# Designing a nanobody against chicken glutathione S-transferase

The target was the C-terminal domain of chicken (Gallus gallus) glutathione S-transferase.

Target sequence: DLKERALIDMYVEGLADLYELIMMNVVQPADKKEEHLANALDKAANRYFPVFEKVLKDHGHDFLVGNKLSRADVHLLETILAVEESKPDALAKFPLLQSFKARTSNIPNIKKFLQPGSQRKPRL

Starting nanobody, numbered sequentially along the chain: QVQLVESGGGLVRTGGSLRLSCAASGSLDRNYFMKWYRQAPGLQREWIATIGRRGHKSYASSVEGRFTGSRENEETVYLYLNNLEPEDTAVYYCEVLLLFSGRSYWGQGTQVTVSS

Here is the predicted structure of the unmutated complex.
Amino acid sequence: DLKERALIDMYVEGLADLYELIMMNVVQPADKKEEHLANALDKAANRYFPVFEKVLKDHGHDFLVGNKLSRADVHLLETILAVEESKPDALAKFPLLQSFKARTSNIPNIKKFLQPGSQRKPRL
Amino acid sequence: QVQLVESGGGLVRTGGSLRLSCAASGSLDRNYFMKWYRQAPGLQREWIATIGRRGHKSYASSVEGRFTGSRENEETVYLYLNNLEPEDTAVYYCEVLLLFSGRSYWGQGTQVTVSS
Repeated sequence: DLKERALIDMYVEGLADLYELIMMNVVQPADKKEEHLANALDKAANRYFPVFEKVLKDHGHDFLVGNKLSRADVHLLETILAVEESKPDALAKFPLLQSFKARTSNIPNIKKFLQPGSQRKPRL
Repeated sequence: QVQLVESGGGLVRTGGSLRLSCAASGSLDRNYFMKWYRQAPGLQREWIATIGRRGHKSYASSVEGRFTGSRENEETVYLYLNNLEPEDTAVYYCEVLLLFSGRSYWGQGTQVTVSS
């Protein structure tokens, strides 16, 4: 479905932007980390997570698009996990994202795919 | 393996500008950062900028407002050096940090010399 593909692409791009912002902080020198982490977490809590919480609330389904698993869901989970490495209570205000995380993390293919060793193999 | 080539350095007068480039070749992860450093004679290498694959940027306080990073494409980033001062004289290096492998690759550097 072209409409569904467009939504998936839009969500993935937004999540990739947040993910890069979080990961940029992780890789910066120590004296820059605290300021930039606060900014990244603020955007997660006030710009990104509310949008995805509302998406799940508005349709009531288990997944972001089309009531079925898509790469948007994988990217959302990946981004949530990255945020939680810095702020474990990041989802406290987002009960649907909490349920989403628990549900999606237990899908066997996604759980296997997210294991650090399987995704971090050297290219050469 | 990733190879990096910096270019664009040269001699410039105080107040002048230069554009440095860093071109990567080889296989990049889907998530990586291109970082700029410089090393002045007798000093330790100093981080000056980080540029994400999607364009997020961060700068050291010493250069913020004067230096601007940008990404040309998947393999090439620029660093615009404006309002240069003699204290900016250094060899400028780029690094690519591959997030999932954790590996870093460095270029050979490009010399920037700022005369008074």

All structures and all effects on binding described here are computational estimates, not measurements.

## CDR1 and CDR2 at the acidic helix face

The first round made the substitutions L28S/R54Y. L28, in CDR1, had no steady contact with the target. R54, in CDR2, formed a salt bridge with target E13, lay against A16, D17 and E20, and hydrogen-bonded to E20 through its backbone. The pair was predicted to help binding and became the baseline.

S28 also stayed clear of the target. Y54 kept the arginine's neighbors and hydrogen-bonded to target E13, while binder R53 took up a salt bridge to that glutamate. A tyrosine ring can cover a helix surface while its hydroxyl serves a carboxylate, which may explain the gain.

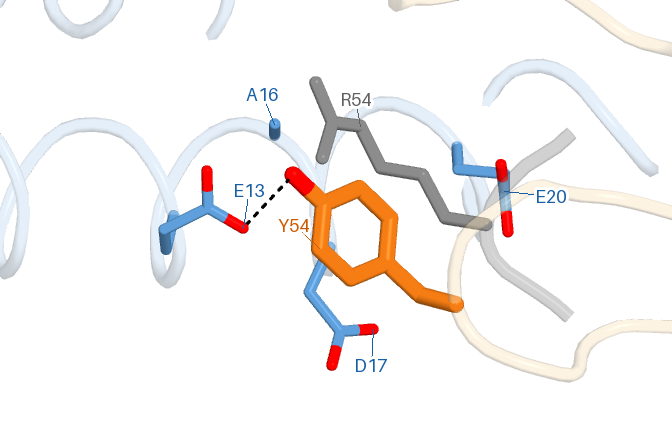
R54Y beside target E13, A16, D17 and E20, with the old side chain in gray, the new one in orange and target residues in blue. Only one of the repeated predictions is pictured each time, with dashes for its possible hydrogen bonds; the discussion ignores those that don't recur across predictions.

Next came F33G/Y54R, which removed the CDR1 ring resting on target E20, M23 and M24 and withdrew the tyrosine from the E13 patch. Against the baseline, the variant was at a large predicted disadvantage, and this round left the baseline unchanged. No reliable binding pose emerged. Since arginine had been compatible with a pose at the start, the lost hydrophobic cover at position 33 was a plausible cause, though it was not tested alone.

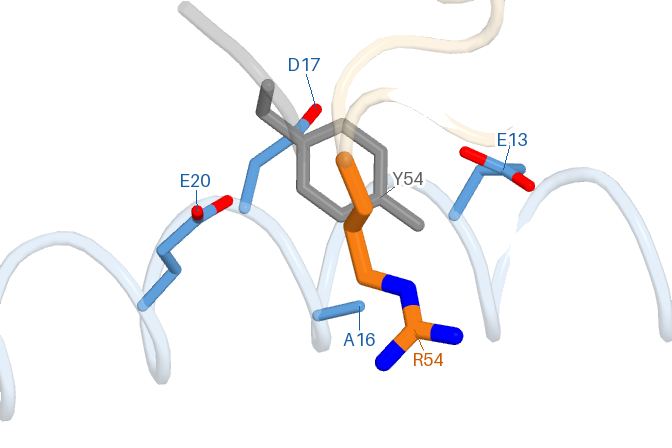
Y54R with target E13, A16, D17 and E20.

S28L restored leucine where serine had made no steady target contact. Following this substitution, predicted binding was enhanced, and the variant became the baseline.

L28 still did not engage the target, but nearby binder R30 now met target V12 and A16 and formed a salt bridge with E13. Leucine may have acted indirectly, by shaping CDR1. The baseline now differed from the start only by R54Y, so the tyrosine accounted for the progress so far.

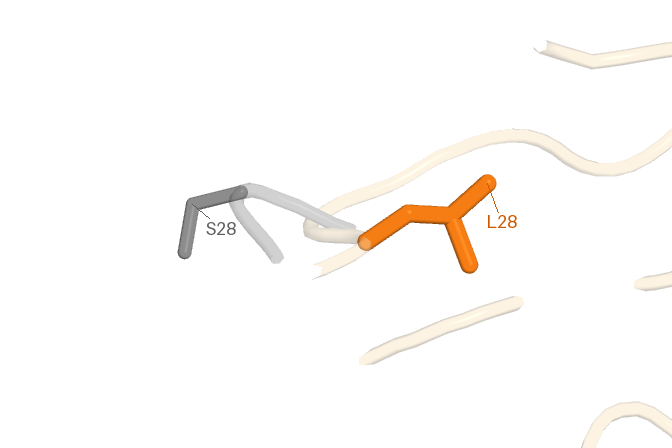
S28L, with the old binder laid onto the new pose and no target residue near enough to draw.

## CDR3 and the target's tail

S101G/S104P altered CDR3 serines that only grazed the target's C-terminal tail, S101 at Q119, R120 and K121, and S104 at R123. The pair was predicted to hurt binding badly and was dropped.

G101 made backbone-to-backbone hydrogen bonds with target Q119 and R120, P104 had no steady contact, and binder R30 lost its hold on V12, E13 and A16. Glycine loosens a backbone and proline restricts it, so together they may have reshaped the loop at the expense of contacts elsewhere.

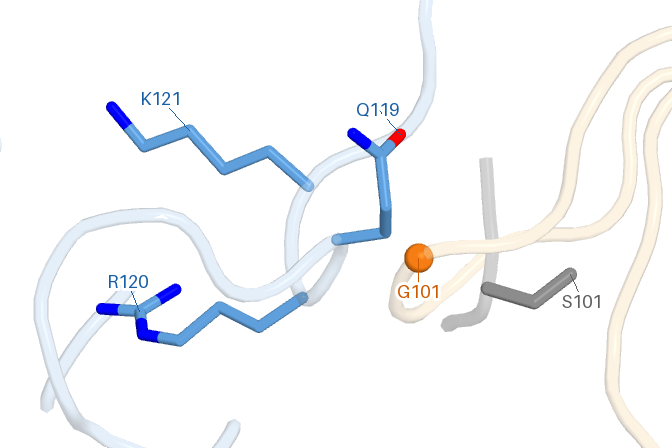
S101G near target Q119, R120 and K121.

## Around the central helix

In R30K/G52Y, the outgoing arginine touched target V12 and A16 and paired with E13, although it sat close to the like charge of target R71. G52, in CDR2, only brushed target E20 and M24. The modelled comparison strongly favored the baseline, which stayed. The variant could not be placed with confidence, perhaps because a tyrosine ring needed more room than the glycine had left.

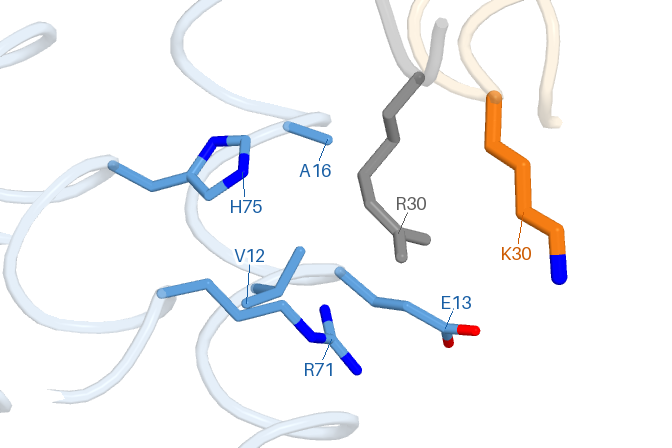
R30K among target V12, E13, A16, R71 and H75.

R30K/F100I paired the same lysine with a change to the CDR3 phenylalanine lying against target Y19, H75 and E78. Predicted binding was essentially unaltered, and the baseline was kept.

K30 preserved the salt bridge to target E13 and the contact with V12. I100 touched Y19 and E78, lost H75 and added a backbone hydrogen bond to K121. Both sites seemed to accept similar chemistry, although opposing effects could have canceled. Lysine's tolerance here pointed to G52Y as the likelier problem in the previous round.

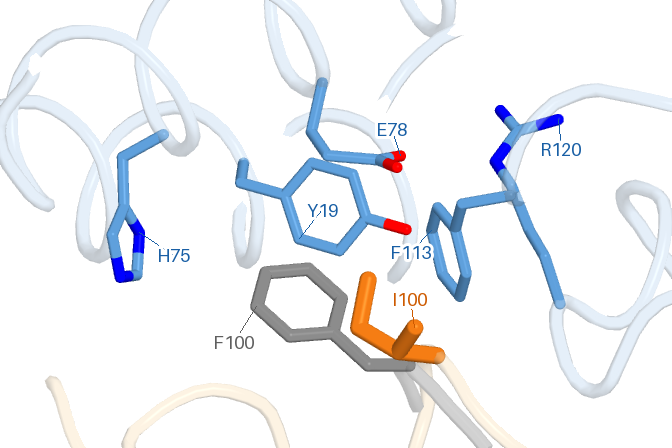
F100I with target Y19, H75, E78, F113 and R120.

G55S/S58D changed CDR2. The backbone of G55 hydrogen-bonded to target E20, while S58 nestled against M24 and V27 and hydrogen-bonded to Q28 and the V27 backbone. The substitutions were predicted to weaken binding greatly and were discarded.

No dependable pose was found. Serine may have disturbed a turn suited to glycine, or aspartate may have put a charge against hydrophobic residues and a backbone carbonyl. The round could not separate these possibilities.

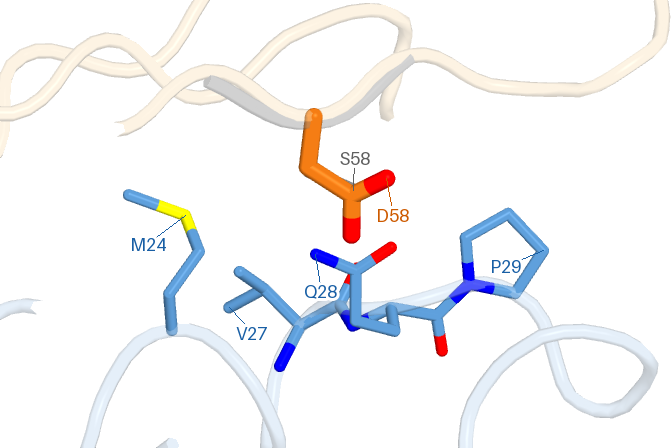
S58D near target M24, V27, Q28 and P29, with the variant laid onto the earlier design's pose.

G52L was then tried alone, at the glycine that skimmed target E20 and M24. The baseline held a large predicted advantage and was retained. Again the model gave no trustworthy pose, and this time position 52 alone was responsible. A residue with few contacts can still matter: glycine probably let CDR2 fold tightly and approach the helix.

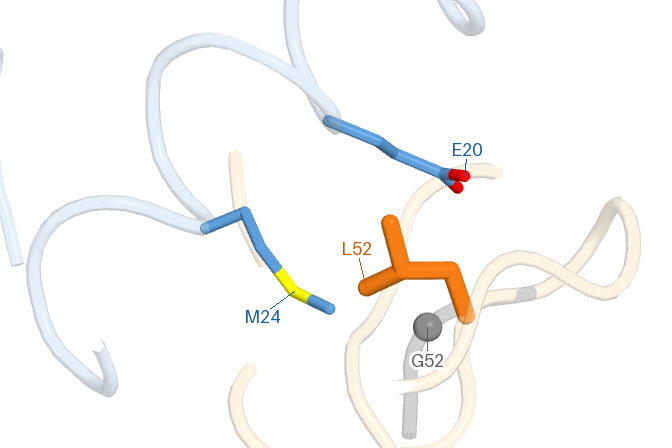
G52L beside target E20 and M24.

N31I/R53Y replaced an asparagine that touched target A16 and Y19 and hydrogen-bonded to the A16 backbone, along with an arginine whose backbone bonded to E20. Afterward, predicted binding was reduced, so neither was carried forward.

The pose shifted. I31 kept only target Y19, Y53 retained the backbone bond, and binder R30 lost V12, E13 and A16. Isoleucine's side chain cannot hydrogen-bond, and tyrosine removed a positive charge near an acidic surface. Either could have contributed.

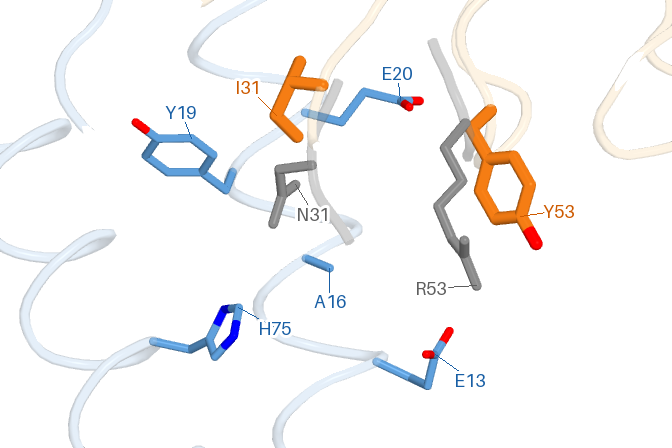
N31I/R53Y with target E13, A16, Y19, E20 and H75.

## The patch around target Y19 and H75

R30L/F100W exchanged the arginine that paired with target E13 near R71, and the phenylalanine on target Y19, H75 and E78. Together they were predicted to help binding, and this became the baseline.

L30 gave up the salt bridge and settled against target H75. W100 kept the phenylalanine's partners and also reached V74. The larger ring probably filled the patch better, while leucine may have relieved repulsion from target R71. Neither substitution was tested alone, so the credit belonged to the pair.

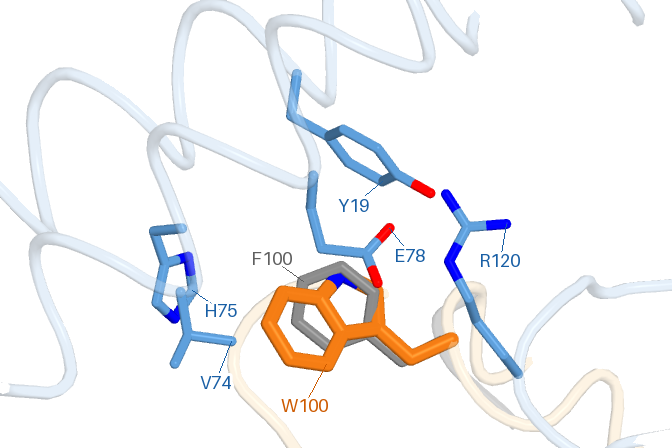
F100W against target Y19, V74, H75, E78 and R120.

## The hydrophobic surface at target M23, M24 and V27

T50P/G52A changed the threonine resting on target M24 and V27 and the glycine just within reach of E20 and M24. The prediction heavily favored the baseline, which stood. The variant had no convincing pose. Proline removes a backbone hydrogen-bond donor and may have distorted the strand entering CDR2, while even alanine may have crowded position 52.

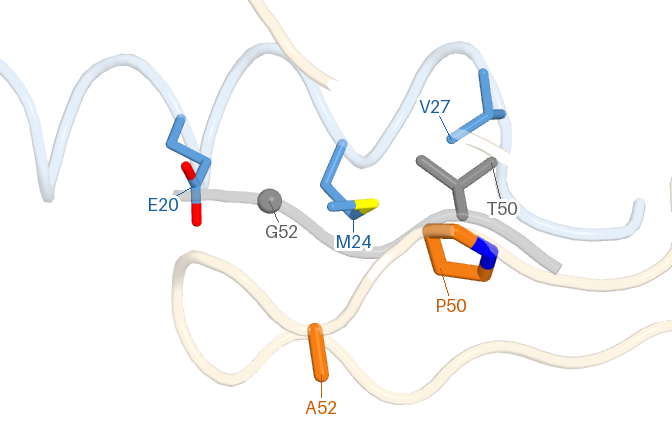
T50P/G52A near target E20, M24 and V27, with the variant laid onto the earlier design's pose.

R53Y/L99P involved the arginine whose backbone bonded to target E20 and the CDR3 leucine lying on Y19 and M23. With these substitutions, computed binding fell sharply, and the variant was set aside.

Y53 kept its backbone bond, but P99 engaged the target's tail instead of the helix, touching L124 and forming a backbone hydrogen bond with R123. Binder L30 lost target H75, and binder N31 lost A16. Tail contacts appeared to be a poor trade, although R53Y may have shared the blame.

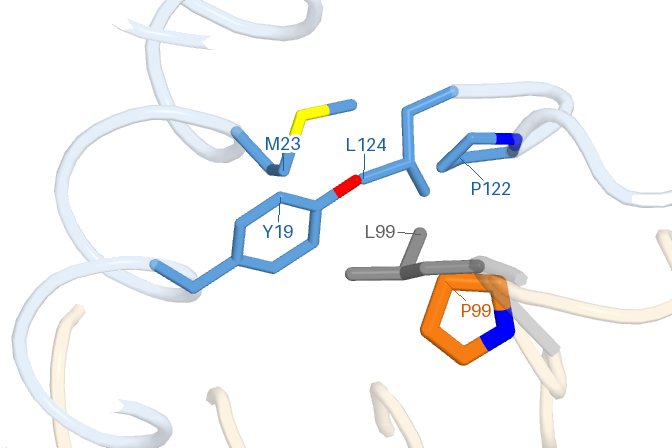
L99P with target Y19, M23, P122 and L124.

L99E changed only that leucine on target Y19 and M23. It was predicted to hurt binding severely and was not kept. E99 formed a salt bridge with R123 in the target's tail, and binder W100 lost contact with Y19. An exposed salt bridge apparently could not repay the loss of hydrophobic contact with the helix.

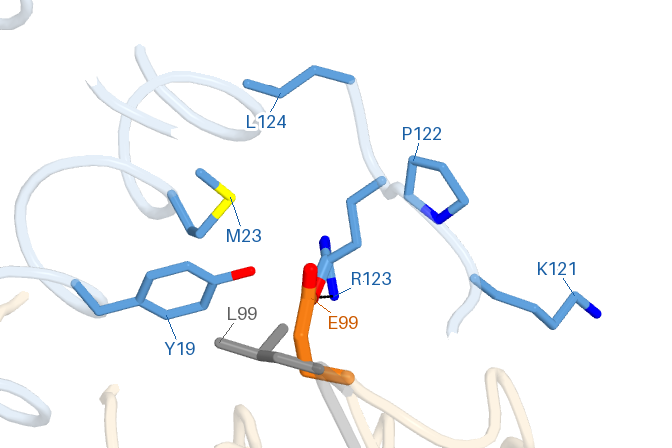
L99E with target Y19, M23 and tail residues K121 to L124.

T50Y/L98V enlarged the threonine against target M24 and V27 and shortened a CDR3 leucine with no steady target contact. The baseline came out far ahead in the prediction and remained. No credible pose was obtained. Tyrosine may have been too bulky for the threonine's space, though an indirect effect of valine on CDR3 could not be excluded.

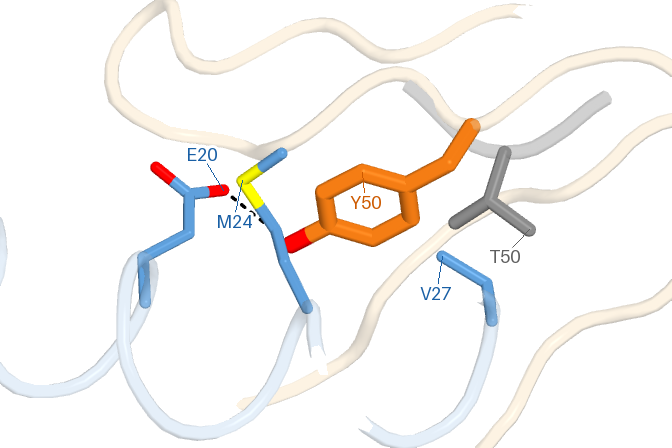
T50Y near target E20, M24 and V27.

## The aromatic contacts and the approach to target E20

Y54R/W100F restored the starting residues in place of the tyrosine on target E13, A16, D17 and E20 and the tryptophan on Y19, V74, H75 and E78. Following these reversions, predicted binding was much reduced, and the baseline stayed.

R54 regained its salt bridge to target E13, but F100 did not reach V74, and binder L30 lost H75. This agreed with the earlier preference for Y54 and suggested that tryptophan helped seat L30, without isolating either effect.

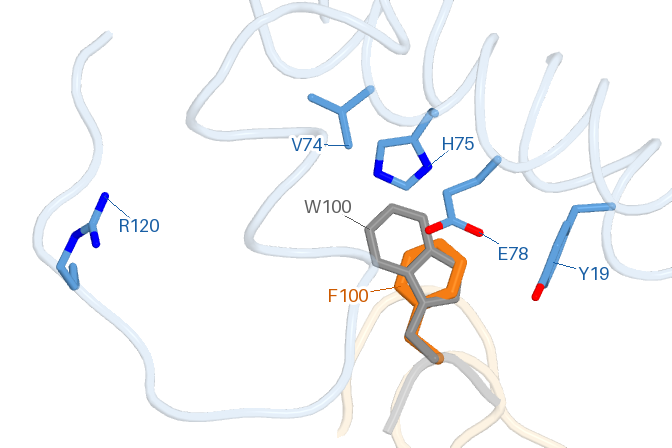
W100F with target Y19, V74, H75, E78 and R120.

Y32I/G52S replaced a CDR1 tyrosine that grazed target E20 and the glycine at the edge of E20 and M24. The pair was expected, from the modelling, to hurt binding greatly and was not adopted.

I32 remained peripheral. S52 touched and hydrogen-bonded to target E20, but binder G55 and H56 lost their backbone bonds to it. Even a small side chain seemed to disrupt the loop's grip, consistent with every other replacement of G52, though Y32I may also have mattered.

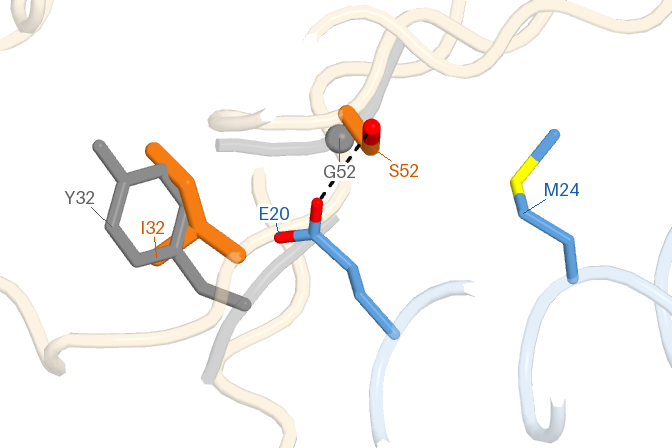
Y32I/G52S beside target E20 and M24.

## What this target wants from a binder

The best design carried R30L/R54Y/F100W. It had a confidently modelled interface and was predicted to bind far better than the starting nanobody.

Final sequence: QVQLVESGGGLVRTGGSLRLSCAASGSLDLNYFMKWYRQAPGLQREWIATIGRYGHKSYASSVEGRFTGSRENEETVYLYLNNLEPEDTAVYYCEVLLLWSGRSYWGQGTQVTVSS

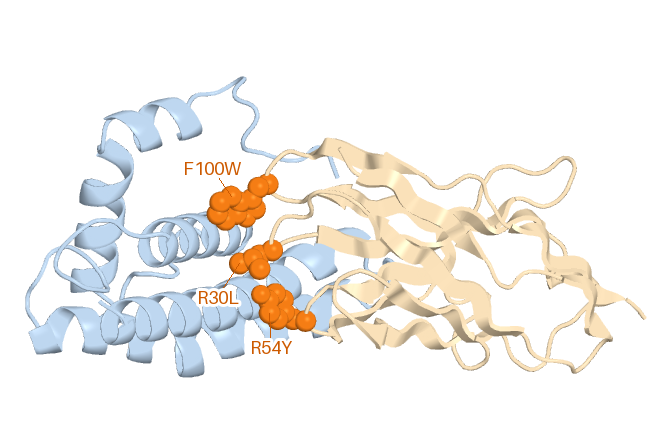
The final complex, with the target in pale blue, the binder in pale orange and side chains that differ from the start as orange spheres.

The predictions favored a close fit to the target helix carrying E13 through M24. CDR2 held target E20 through the backbones of R53, G55 and H56, with tyrosine preferred over arginine at 54 and glycine preferred to everything tried at 52. In CDR1, N31 supplied a hydrogen bond to the target's A16 backbone, and leucine was favored over serine at 28 despite making no steady contact.

The favored designs also covered the target's hydrophobic surface: an aromatic F33 on M23, M24 and V27, compact T50 and S58 on M24 and V27, and a nonpolar L99 on Y19 and M23. The large ring of W100, together with L30, suited the patch around target H75.

The predictions argued against any side chain at 52 and a negative charge at 99. Less certainly, because they came in pairs, they disfavored stripping the ring from 33, bulk at 50, charge at 58, and proline at 50, 99 or 104. New bonds to the target's tail never came with a predicted gain, so the helical surface was the contact to protect.